Researcher: The target is a zinc-ribbon domain-containing protein from Flavobacteriaceae, with this sequence: MIIYGARAVHLKSAQPKSIICPSCSTQGSSVISIYRKHAHIFWIPLFPITKNGISQCQHCKKVLEPKEMPEPIKREYINLKNDTKGPIWQFAGLGIIAALISWGIYTNIEDKKKESVYLQLPQMGDVYKYKVENGNYSTFKIVDVSQDSIFISPNEYEINKIGQVYTIDKPENYSEIVYGMSKTKVKEMYDSGEIYDIDRLE

The starting binder is this nanobody: EVQLVESGGGLVQAGGSLRLSCVASGITHNLDLVAWYRQPPGNERDWVATILVSRRLYADSVKGRFTVSRDNAKNTLYLQMNSLEPEDTATYYCWDNFNQIWGQGTLVTVSS

Modelled complex:
Amino acid sequence: MIIYGARAVHLKSAQPKSIICPSCSTQGSSVISIYRKHAHIFWIPLFPITKNGISQCQHCKKVLEPKEMPEPIKREYINLKNDTKGPIWQFAGLGIIAALISWGIYTNIEDKKKESVYLQLPQMGDVYKYKVENGNYSTFKIVDVSQDSIFISPNEYEINKIGQVYTIDKPENYSEIVYGMSKTKVKEMYDSGEIYDIDRLE
Amino acid sequence: EVQLVESGGGLVQAGGSLRLSCVASGITHNLDLVAWYRQPPGNERDWVATILVSRRLYADSVKGRFTVSRDNAKNTLYLQMNSLEPEDTATYYCWDNFNQIWGQGTLVTVSS
Repeated sequence: MIIYGARAVHLKSAQPKSIICPSCSTQGSSVISIYRKHAHIFWIPLFPITKNGISQCQHCKKVLEPKEMPEPIKREYINLKNDTKGPIWQFAGLGIIAALISWGIYTNIEDKKKESVYLQLPQMGDVYKYKVENGNYSTFKIVDVSQDSIFISPNEYEINKIGQVYTIDKPENYSEIVYGMSKTKVKEMYDSGEIYDIDRLE
Repeated sequence: EVQLVESGGGLVQAGGSLRLSCVASGITHNLDLVAWYRQPPGNERDWVATILVSRRLYADSVKGRFTVSRDNAKNTLYLQMNSLEPEDTATYYCWDNFNQIWGQGTLVTVSS
């Protein structure tokens, strides 16, 4: 479940002495408060929304929104609103998201560099993860290498979720029947994305 | 034309030995992946052994008793079968992976 919404943060209040409440005619009893909402997901602030405010008379408890404020009260509200800065921490969620995305991009680039080396110099024990034509995923393991070819033992199992392929990578799941593949064919499968990952124990 | 011809089969008593040969003719590639299979009477073909560039692989039922080898000068693969058991009775075939070709088979009968 994704929890999202908006939350208001109180910024500043003032109680001007010259203001007369329109409801009870008490002087200096109106408190003007400024707040700024921010959007959030899982209670983490993402970005701020427009500043807003209210006034409340402390004598009769009458609450006025900006649309309802008489001119003297509205003028004081506008002055206070313009003088009030919102906190920069309301952007914290965007900063966190940007950092996570940047880190994910960096690690993916480094992983692809390693796979390029493995592809050029295959070794016994390397595990290749690939897409099966029916939309499932499987692995094969290199059992021998020649100058122009690799010799592989395919996994006898497939799985329909790419993130769970590691669960079928068990020694007993690999076929005793070995197949040959040219290094050219393997490179074509990698370049097309049919082979999407190459694992080597280091 | 590419052909595989097996030979060396015959009748042998339990505990005995045989050496099968698989001669490849018309082959224009290295024999980098060739396998031996056997078909017992009334059953499907079972994998026996595979010879690769640097490795030799064996089914558990023959490990330690059978040995594969290769003579590249003669384009010939060998299956040395020792300590034969009546359960080893079958027609033995060689298989070339790159040409997808079976030989005609050679019959091995192991009597008790």

How does it sit?

Modeller: CDR2 gathers around target Asp144, which hydrogen-bonds to the backbone of binder Val53, Ser54 and Arg55, and to the Ser54 side chain. Arg55 also reaches target Met124 and the backbone of Val143. Binder Asp32, Leu33, Leu52, Val53 and Phe98 surround target Phe151. In the framework, Tyr37 and Trp47 rest against target Ile177, while Asp60 lies near the like charge of target Glu176.

Numbering is sequential along each chain and follows no antibody scheme. All structures and changes in binding here are computed, not measured.

Researcher: What does p.Ser54Leu + p.Leu57Met + p.Asn97Asp do to the nanobody?

Modeller: Predicted binding is greatly reduced, with no reliable placement on the target. Leucine lacks the hydroxyl that Ser54 offers target Asp144, a plausible cost. Leu57 and Asn97 only graze the target beforehand, but their swaps could matter too. The starting design remains the incumbent, the best so far, on which each new design is built.

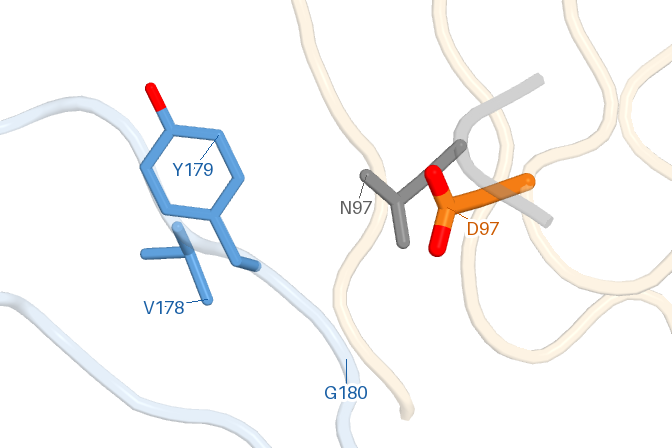
The binder swap p.Asn97Asp is shown with the old side chain gray, the new one orange, and target Val178, Tyr179 and Gly180 blue. Dashes in these pictures mark polar contacts in a single prediction; the description keeps to bonds found in a majority of the models.

Researcher: And p.Ser54Gly + p.Arg55Ser + p.Asn97Tyr?

Modeller: By the model, this design is far less likely to bind. It finds no settled position, perhaps because it loses side chains that bond to target Asp144 and Val143. The added bulk at binder position 97 may contribute.

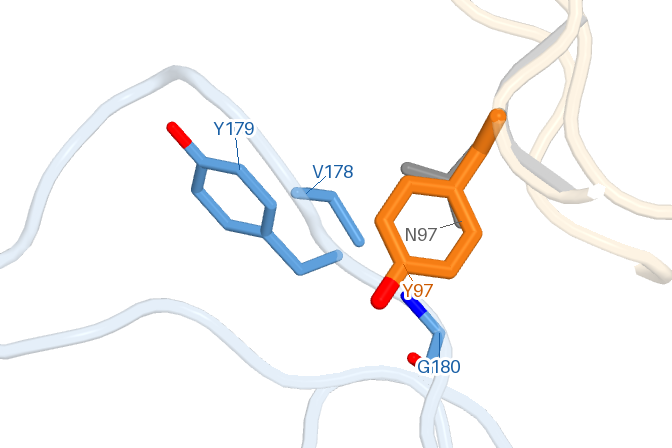
Laid onto the earlier pose, p.Asn97Tyr appears beside target Val178, Tyr179 and Gly180.

Researcher: What about p.Phe98Tyr alone?

Modeller: Predicted binding is improved, and this becomes the incumbent. In CDR3, Phe98 lies against target Phe151, whereas the more polar tyrosine keeps no lasting contact. The contacts don't explain the gain.

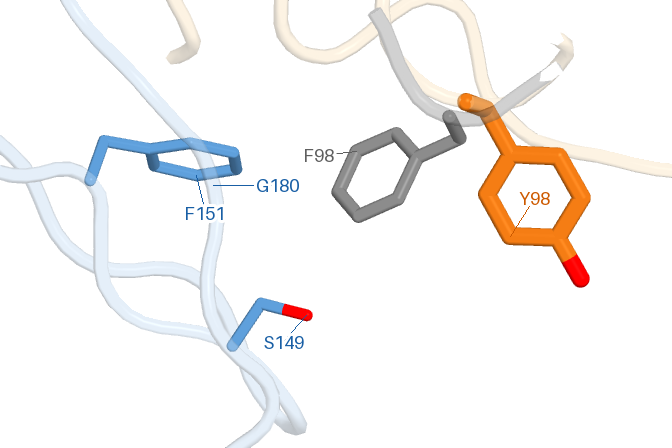
The swap p.Phe98Tyr is drawn with target Ser149, Phe151 and Gly180.

Researcher: How does p.Val53Pro + p.Tyr98Leu + p.Asn99Glu compare?

Modeller: Predicted binding is essentially unchanged, so the incumbent stays. Proline has no backbone NH to donate, and it trades Val53's hydrogen bond to target Asp144 for packing against Asp144 and Phe151, possibly an even exchange. Binder positions 98 and 99 have no stable contact before or after.

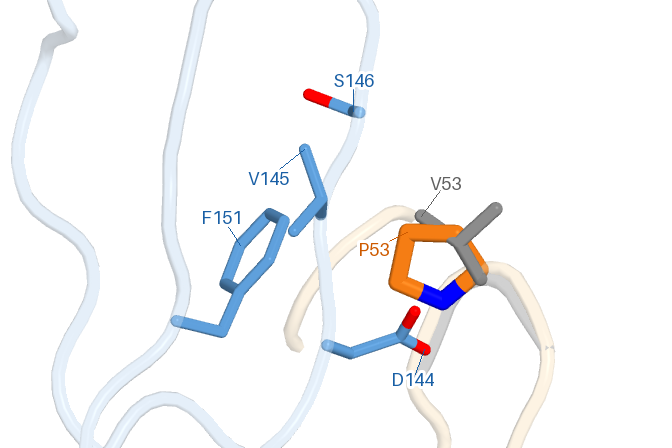
Target Asp144, Val145, Ser146 and Phe151 are shown around p.Val53Pro.

Researcher: What happens with p.Leu33Gly + p.Leu52Gln + p.Ser54Arg?

Modeller: Predicted binding is reduced, and the nanobody sits differently. Leu33's packing against target Phe151, Val178 and Tyr179 gives way to a faint touch on Ile20. Binder Gln52 bonds to the backbone of target Ser25, and Arg54 finds no steady partner. Losing both leucines and the serine hydroxyl probably undermines the original site.

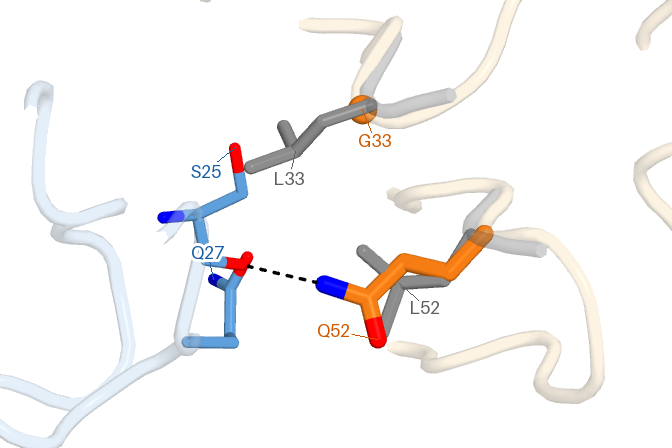
With the old binder laid onto the new pose, p.Leu52Gln + p.Leu33Gly is shown with target Ser25 and Gln27.

Researcher: And p.Arg55Gly by itself?

Modeller: The model makes binding much less likely and cannot place the nanobody reliably. Glycine has no side chain to reach target Met124 or the Val143 backbone, and its flexibility may loosen the loop around target Asp144.

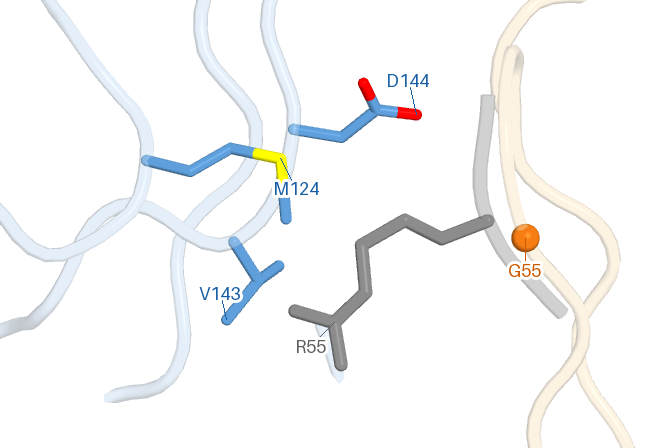
The swap p.Arg55Gly appears with target Met124, Val143 and Asp144.

Researcher: What does p.Leu57Val give?

Modeller: A large reduction in predicted binding, with no dependable pose. Leu57, in CDR2, only brushes target Val178, so its contacts don't account for this. Valine branches close to the backbone and might disturb the loop's shape.

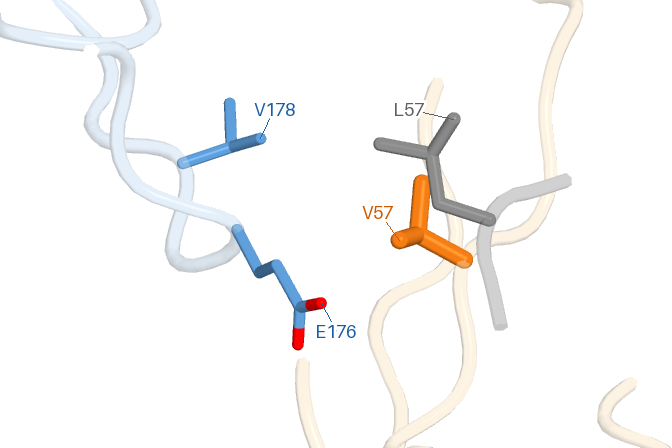
Target Glu176 and Val178 are drawn beside p.Leu57Val.

Researcher: How about p.Leu33Glu?

Modeller: This design is far less likely to bind, by the model, and no clear complex emerges. Leu33, in CDR1, lies against target Phe151, Val178 and Tyr179. Burying a carboxylate on that largely nonpolar patch is probably costly.

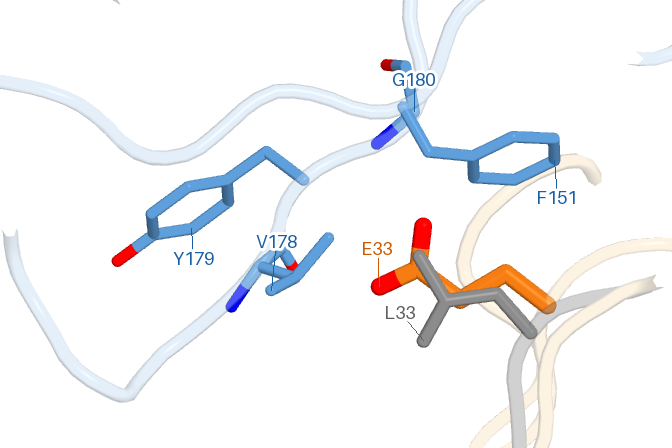
The swap p.Leu33Glu is shown with target Phe151, Val178, Tyr179 and Gly180.

Researcher: What comes of p.Asp32Glu + p.Leu57Arg + p.Asn97His?

Modeller: Predicted binding is reduced, despite new contacts. Binder Glu32 keeps target Phe151 and bonds to Ser146. Binder Arg57 leans on target Glu176 and Val178, while His97 meets target Tyr179 and bonds to the Gly180 backbone. Framework Tyr37 does lose target Ile177, but the contacts offer no clear explanation.

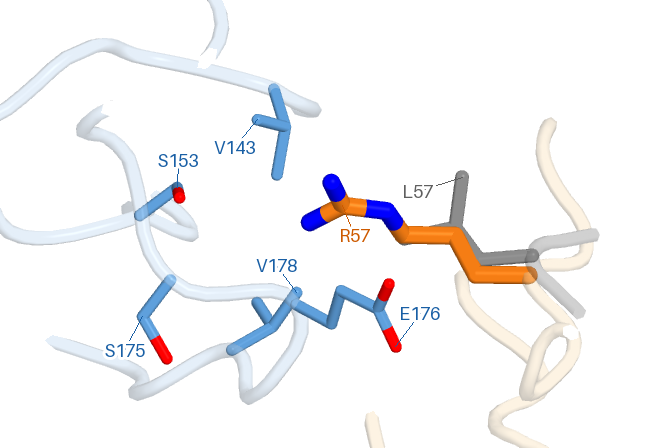
Target Val143, Ser153, Ser175, Glu176 and Val178 are drawn around p.Leu57Arg.

Researcher: And p.Asp32Pro + p.Leu52Tyr + p.Ser54Tyr?

Modeller: Binding becomes much less likely in the model, and the placement is uncertain. The original residues fit around target Phe151 and Asp144. Tyrosine rings may crowd that space, and proline may bend CDR1, though the effects can't be separated.

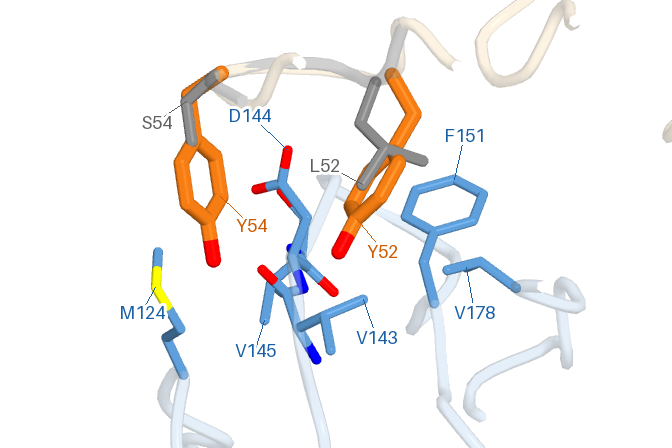
Laid onto the earlier pose, p.Ser54Tyr + p.Leu52Tyr appears with target Met124, Val143, Asp144, Val145, Phe151 and Val178.

Researcher: How does p.Leu57Phe fare?

Modeller: Predicted binding is sharply reduced, without a trustworthy pose. As with valine, leucine's light touch on target Val178 explains little. Both replacements are hydrophobic, so shape or flexibility may be what matters here.

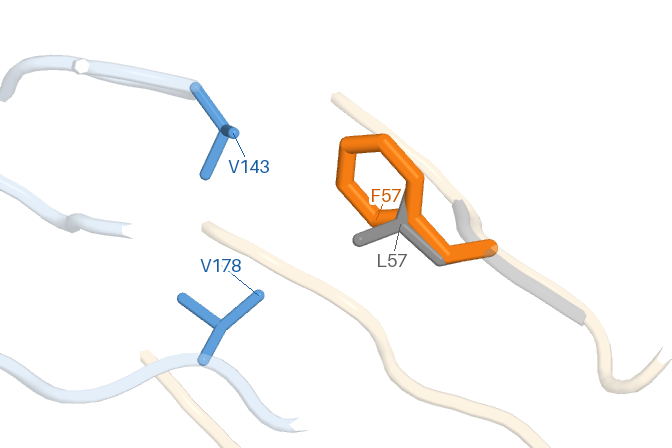
The swap p.Leu57Phe is overlaid on the earlier pose beside target Val143 and Val178.

Researcher: What about p.Leu52Ile + p.Val53Asp + p.Arg55Thr?

Modeller: It is far less likely to bind, by the model, which finds no convincing arrangement. Binder Asp53 would bring negative charge beside target Asp144, and threonine probably lacks Arg55's reach toward target Met124 and Val143. Isoleucine may also fit target Phe151 differently from Leu52.

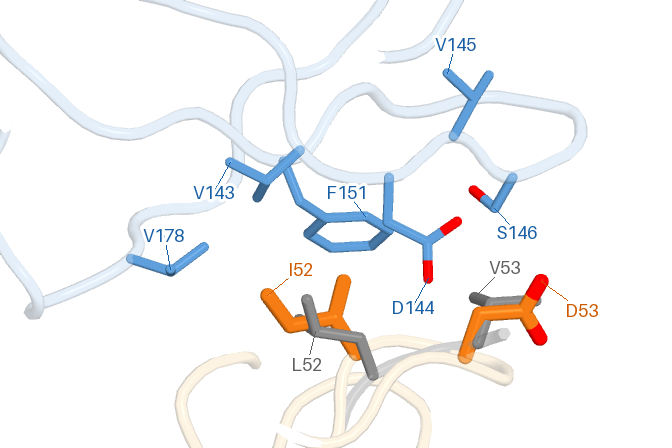
Laid onto the earlier pose, p.Leu52Ile + p.Val53Asp is shown with target Val143, Asp144, Val145, Ser146, Phe151 and Val178.

Researcher: And p.Val53Pro + p.Ser54Thr + p.Arg55Gln?

Modeller: This design is more likely to bind, by the model, and all three swaps join Tyr98 in the incumbent. Pro53 again exchanges a backbone hydrogen bond for packing against target Asp144 and Phe151. Thr54 retains a hydroxyl and serine's bonds to Asp144. Gln55 loses the bond to target Val143, but lies against Met124 and Asp144 and keeps its backbone bond to the latter. Elsewhere, binder Leu52 gains target Val178, and Tyr37 leaves target Ile177. A stiffer loop that preserves much of its bonding may explain the gain, but no single swap can take credit.

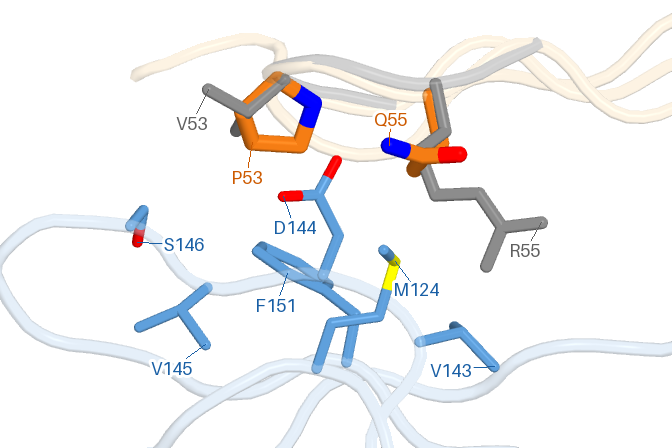
Target Met124, Val143, Asp144, Val145, Ser146 and Phe151 are drawn with p.Arg55Gln + p.Val53Pro.

Researcher: What does p.Leu33Gly + p.Leu57Arg + p.Tyr98Leu do?

Modeller: Predicted binding is improved, making this the incumbent. Gly33 gives up leucine's packing and only skims target Phe151. Leu98, unlike the tyrosine, settles against target Ser149, Phe151, Gly180 and Met181, while Arg57 extends across target Val143 and Val178. Nearby, binder Pro53 gains target Ser146, and Thr54 adds packing against Asp144. Binder Gln55 trades its packing for a bond to the target's Val143 backbone.

Each of these swaps also appears in an earlier design that brings no gain, so context seems important. Removing the side chain at 33 may make room for Leu98, although nothing isolates that pairing.

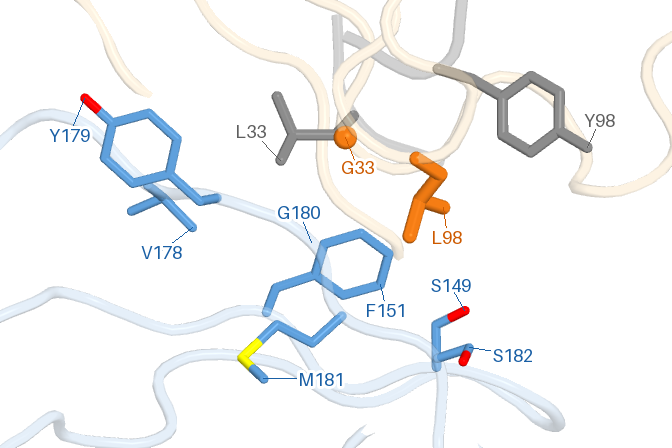
The swaps p.Tyr98Leu + p.Leu33Gly appear with target Ser149, Phe151, Val178, Tyr179, Gly180, Met181 and Ser182.

Researcher: How about p.Thr54Ser + p.Arg56Thr + p.Asn99Glu?

Modeller: It is about as likely to bind, by the model, and the incumbent holds. Serine loses some packing but preserves the hydrogen bonds to target Asp144. Binder positions 56 and 99 make no persistent contact either way, which may explain their tolerance.

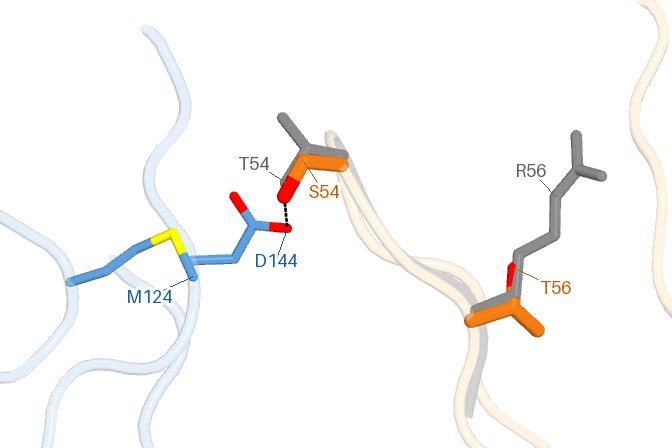
Target Met124 and Asp144 are shown with p.Thr54Ser + p.Arg56Thr.

Researcher: And p.Asp32Tyr + p.Gly33Pro + p.Leu52Asn?

Modeller: Predicted binding is greatly reduced, leaving no well-defined pose. All these positions border target Phe151. Polar asparagine may poorly replace Leu52, which also meets target Asp144 and Val178, while tyrosine and proline could crowd or reshape CDR1.

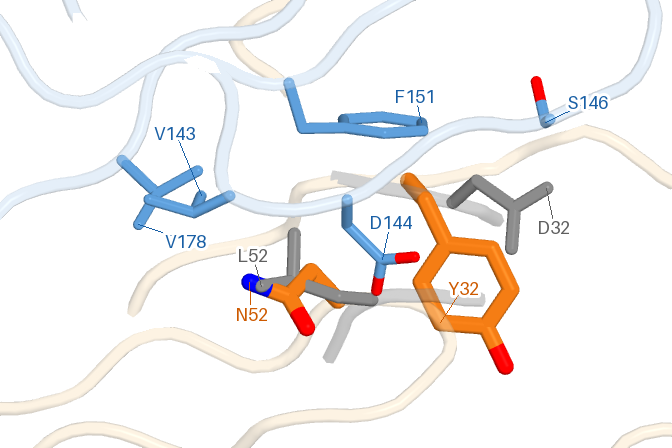
The swaps p.Leu52Asn + p.Asp32Tyr are drawn with target Val143, Asp144, Ser146, Phe151 and Val178.

Researcher: What does p.Thr54Ser do on its own?

Modeller: It leaves predicted binding about level, so threonine stays. Both residues bond to target Asp144 through backbone and hydroxyl, and the packing from threonine's extra methyl apparently adds little.

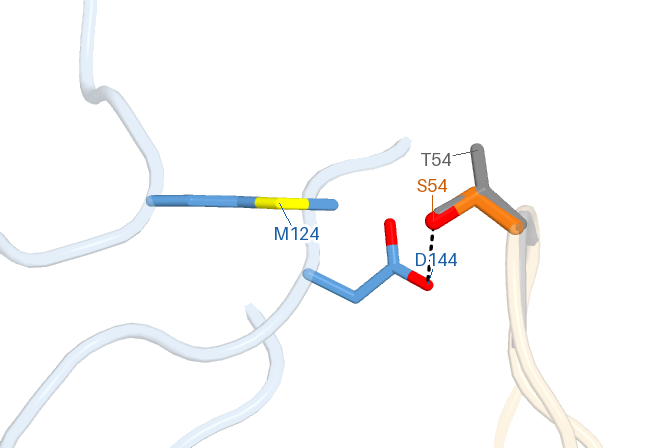
The swap p.Thr54Ser appears beside target Met124 and Asp144.

Researcher: And p.Leu98Val?

Modeller: The model finds it less likely to bind, so leucine stays. Valine only grazes target Ser149 and Phe151 and loses Gly180 and Met181. Being a carbon shorter, it probably cannot span the patch.

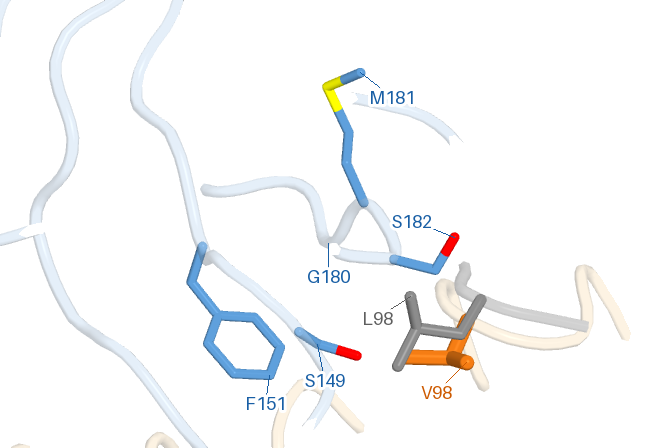
Target Ser149, Phe151, Gly180, Met181 and Ser182 are drawn around p.Leu98Val.

Researcher: Which design is best overall?

Modeller: The one carrying p.Leu33Gly + p.Val53Pro + p.Ser54Thr + p.Arg55Gln + p.Leu57Arg + p.Phe98Leu relative to the start. Its predicted binding is greatly improved, and its interface is modelled with confidence. Its sequence is: EVQLVESGGGLVQAGGSLRLSCVASGITHNLDGVAWYRQPPGNERDWVATILPTQRRYADSVKGRFTVSRDNAKNTLYLQMNSLEPEDTATYYCWDNLNQIWGQGTLVTVSS

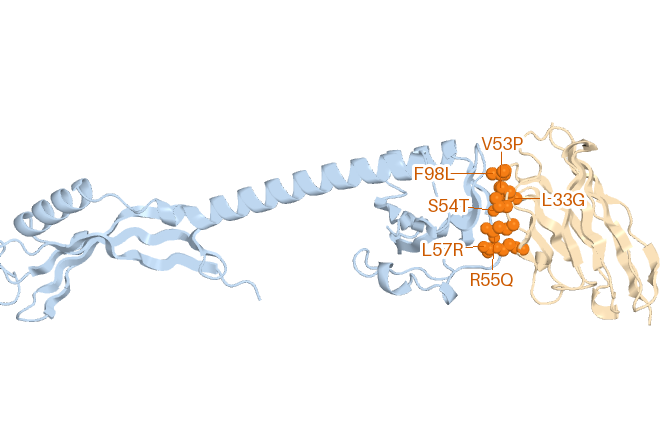
The whole final complex shows the target in pale blue and the binder in pale orange, with side chains that differ from the start as orange spheres.

Researcher: What does this target want from a binder?

Modeller: The predictions favor hydrogen bonds to target Asp144 beside close packing around target Phe151. On the binder, that means a small hydroxyl side chain, serine or threonine, at 54, and a long hydrogen-bond donor, glutamine or arginine, at 55 to reach the target's Val143 backbone. Binder Asp32, Leu52 and Pro53 enclose the Phe151 ring, along with leucine at 98, which is favored over valine when 33 is glycine. Position 57 accommodates leucine or, in the final setting, arginine. Binder Trp47 supports the interface at target Glu176 and Ile177, as Asn97 does at target Tyr179 and Gly180, while binder positions 56 and 99 appear tolerant.

Single swaps argue against glutamate at 33, glycine at 55, and valine or phenylalanine at 57. Less certainly, because the swaps come in groups, the predictions disfavor polar or aromatic replacements at 52, an acid at 53, bulky residues at 54 and short ones at 55.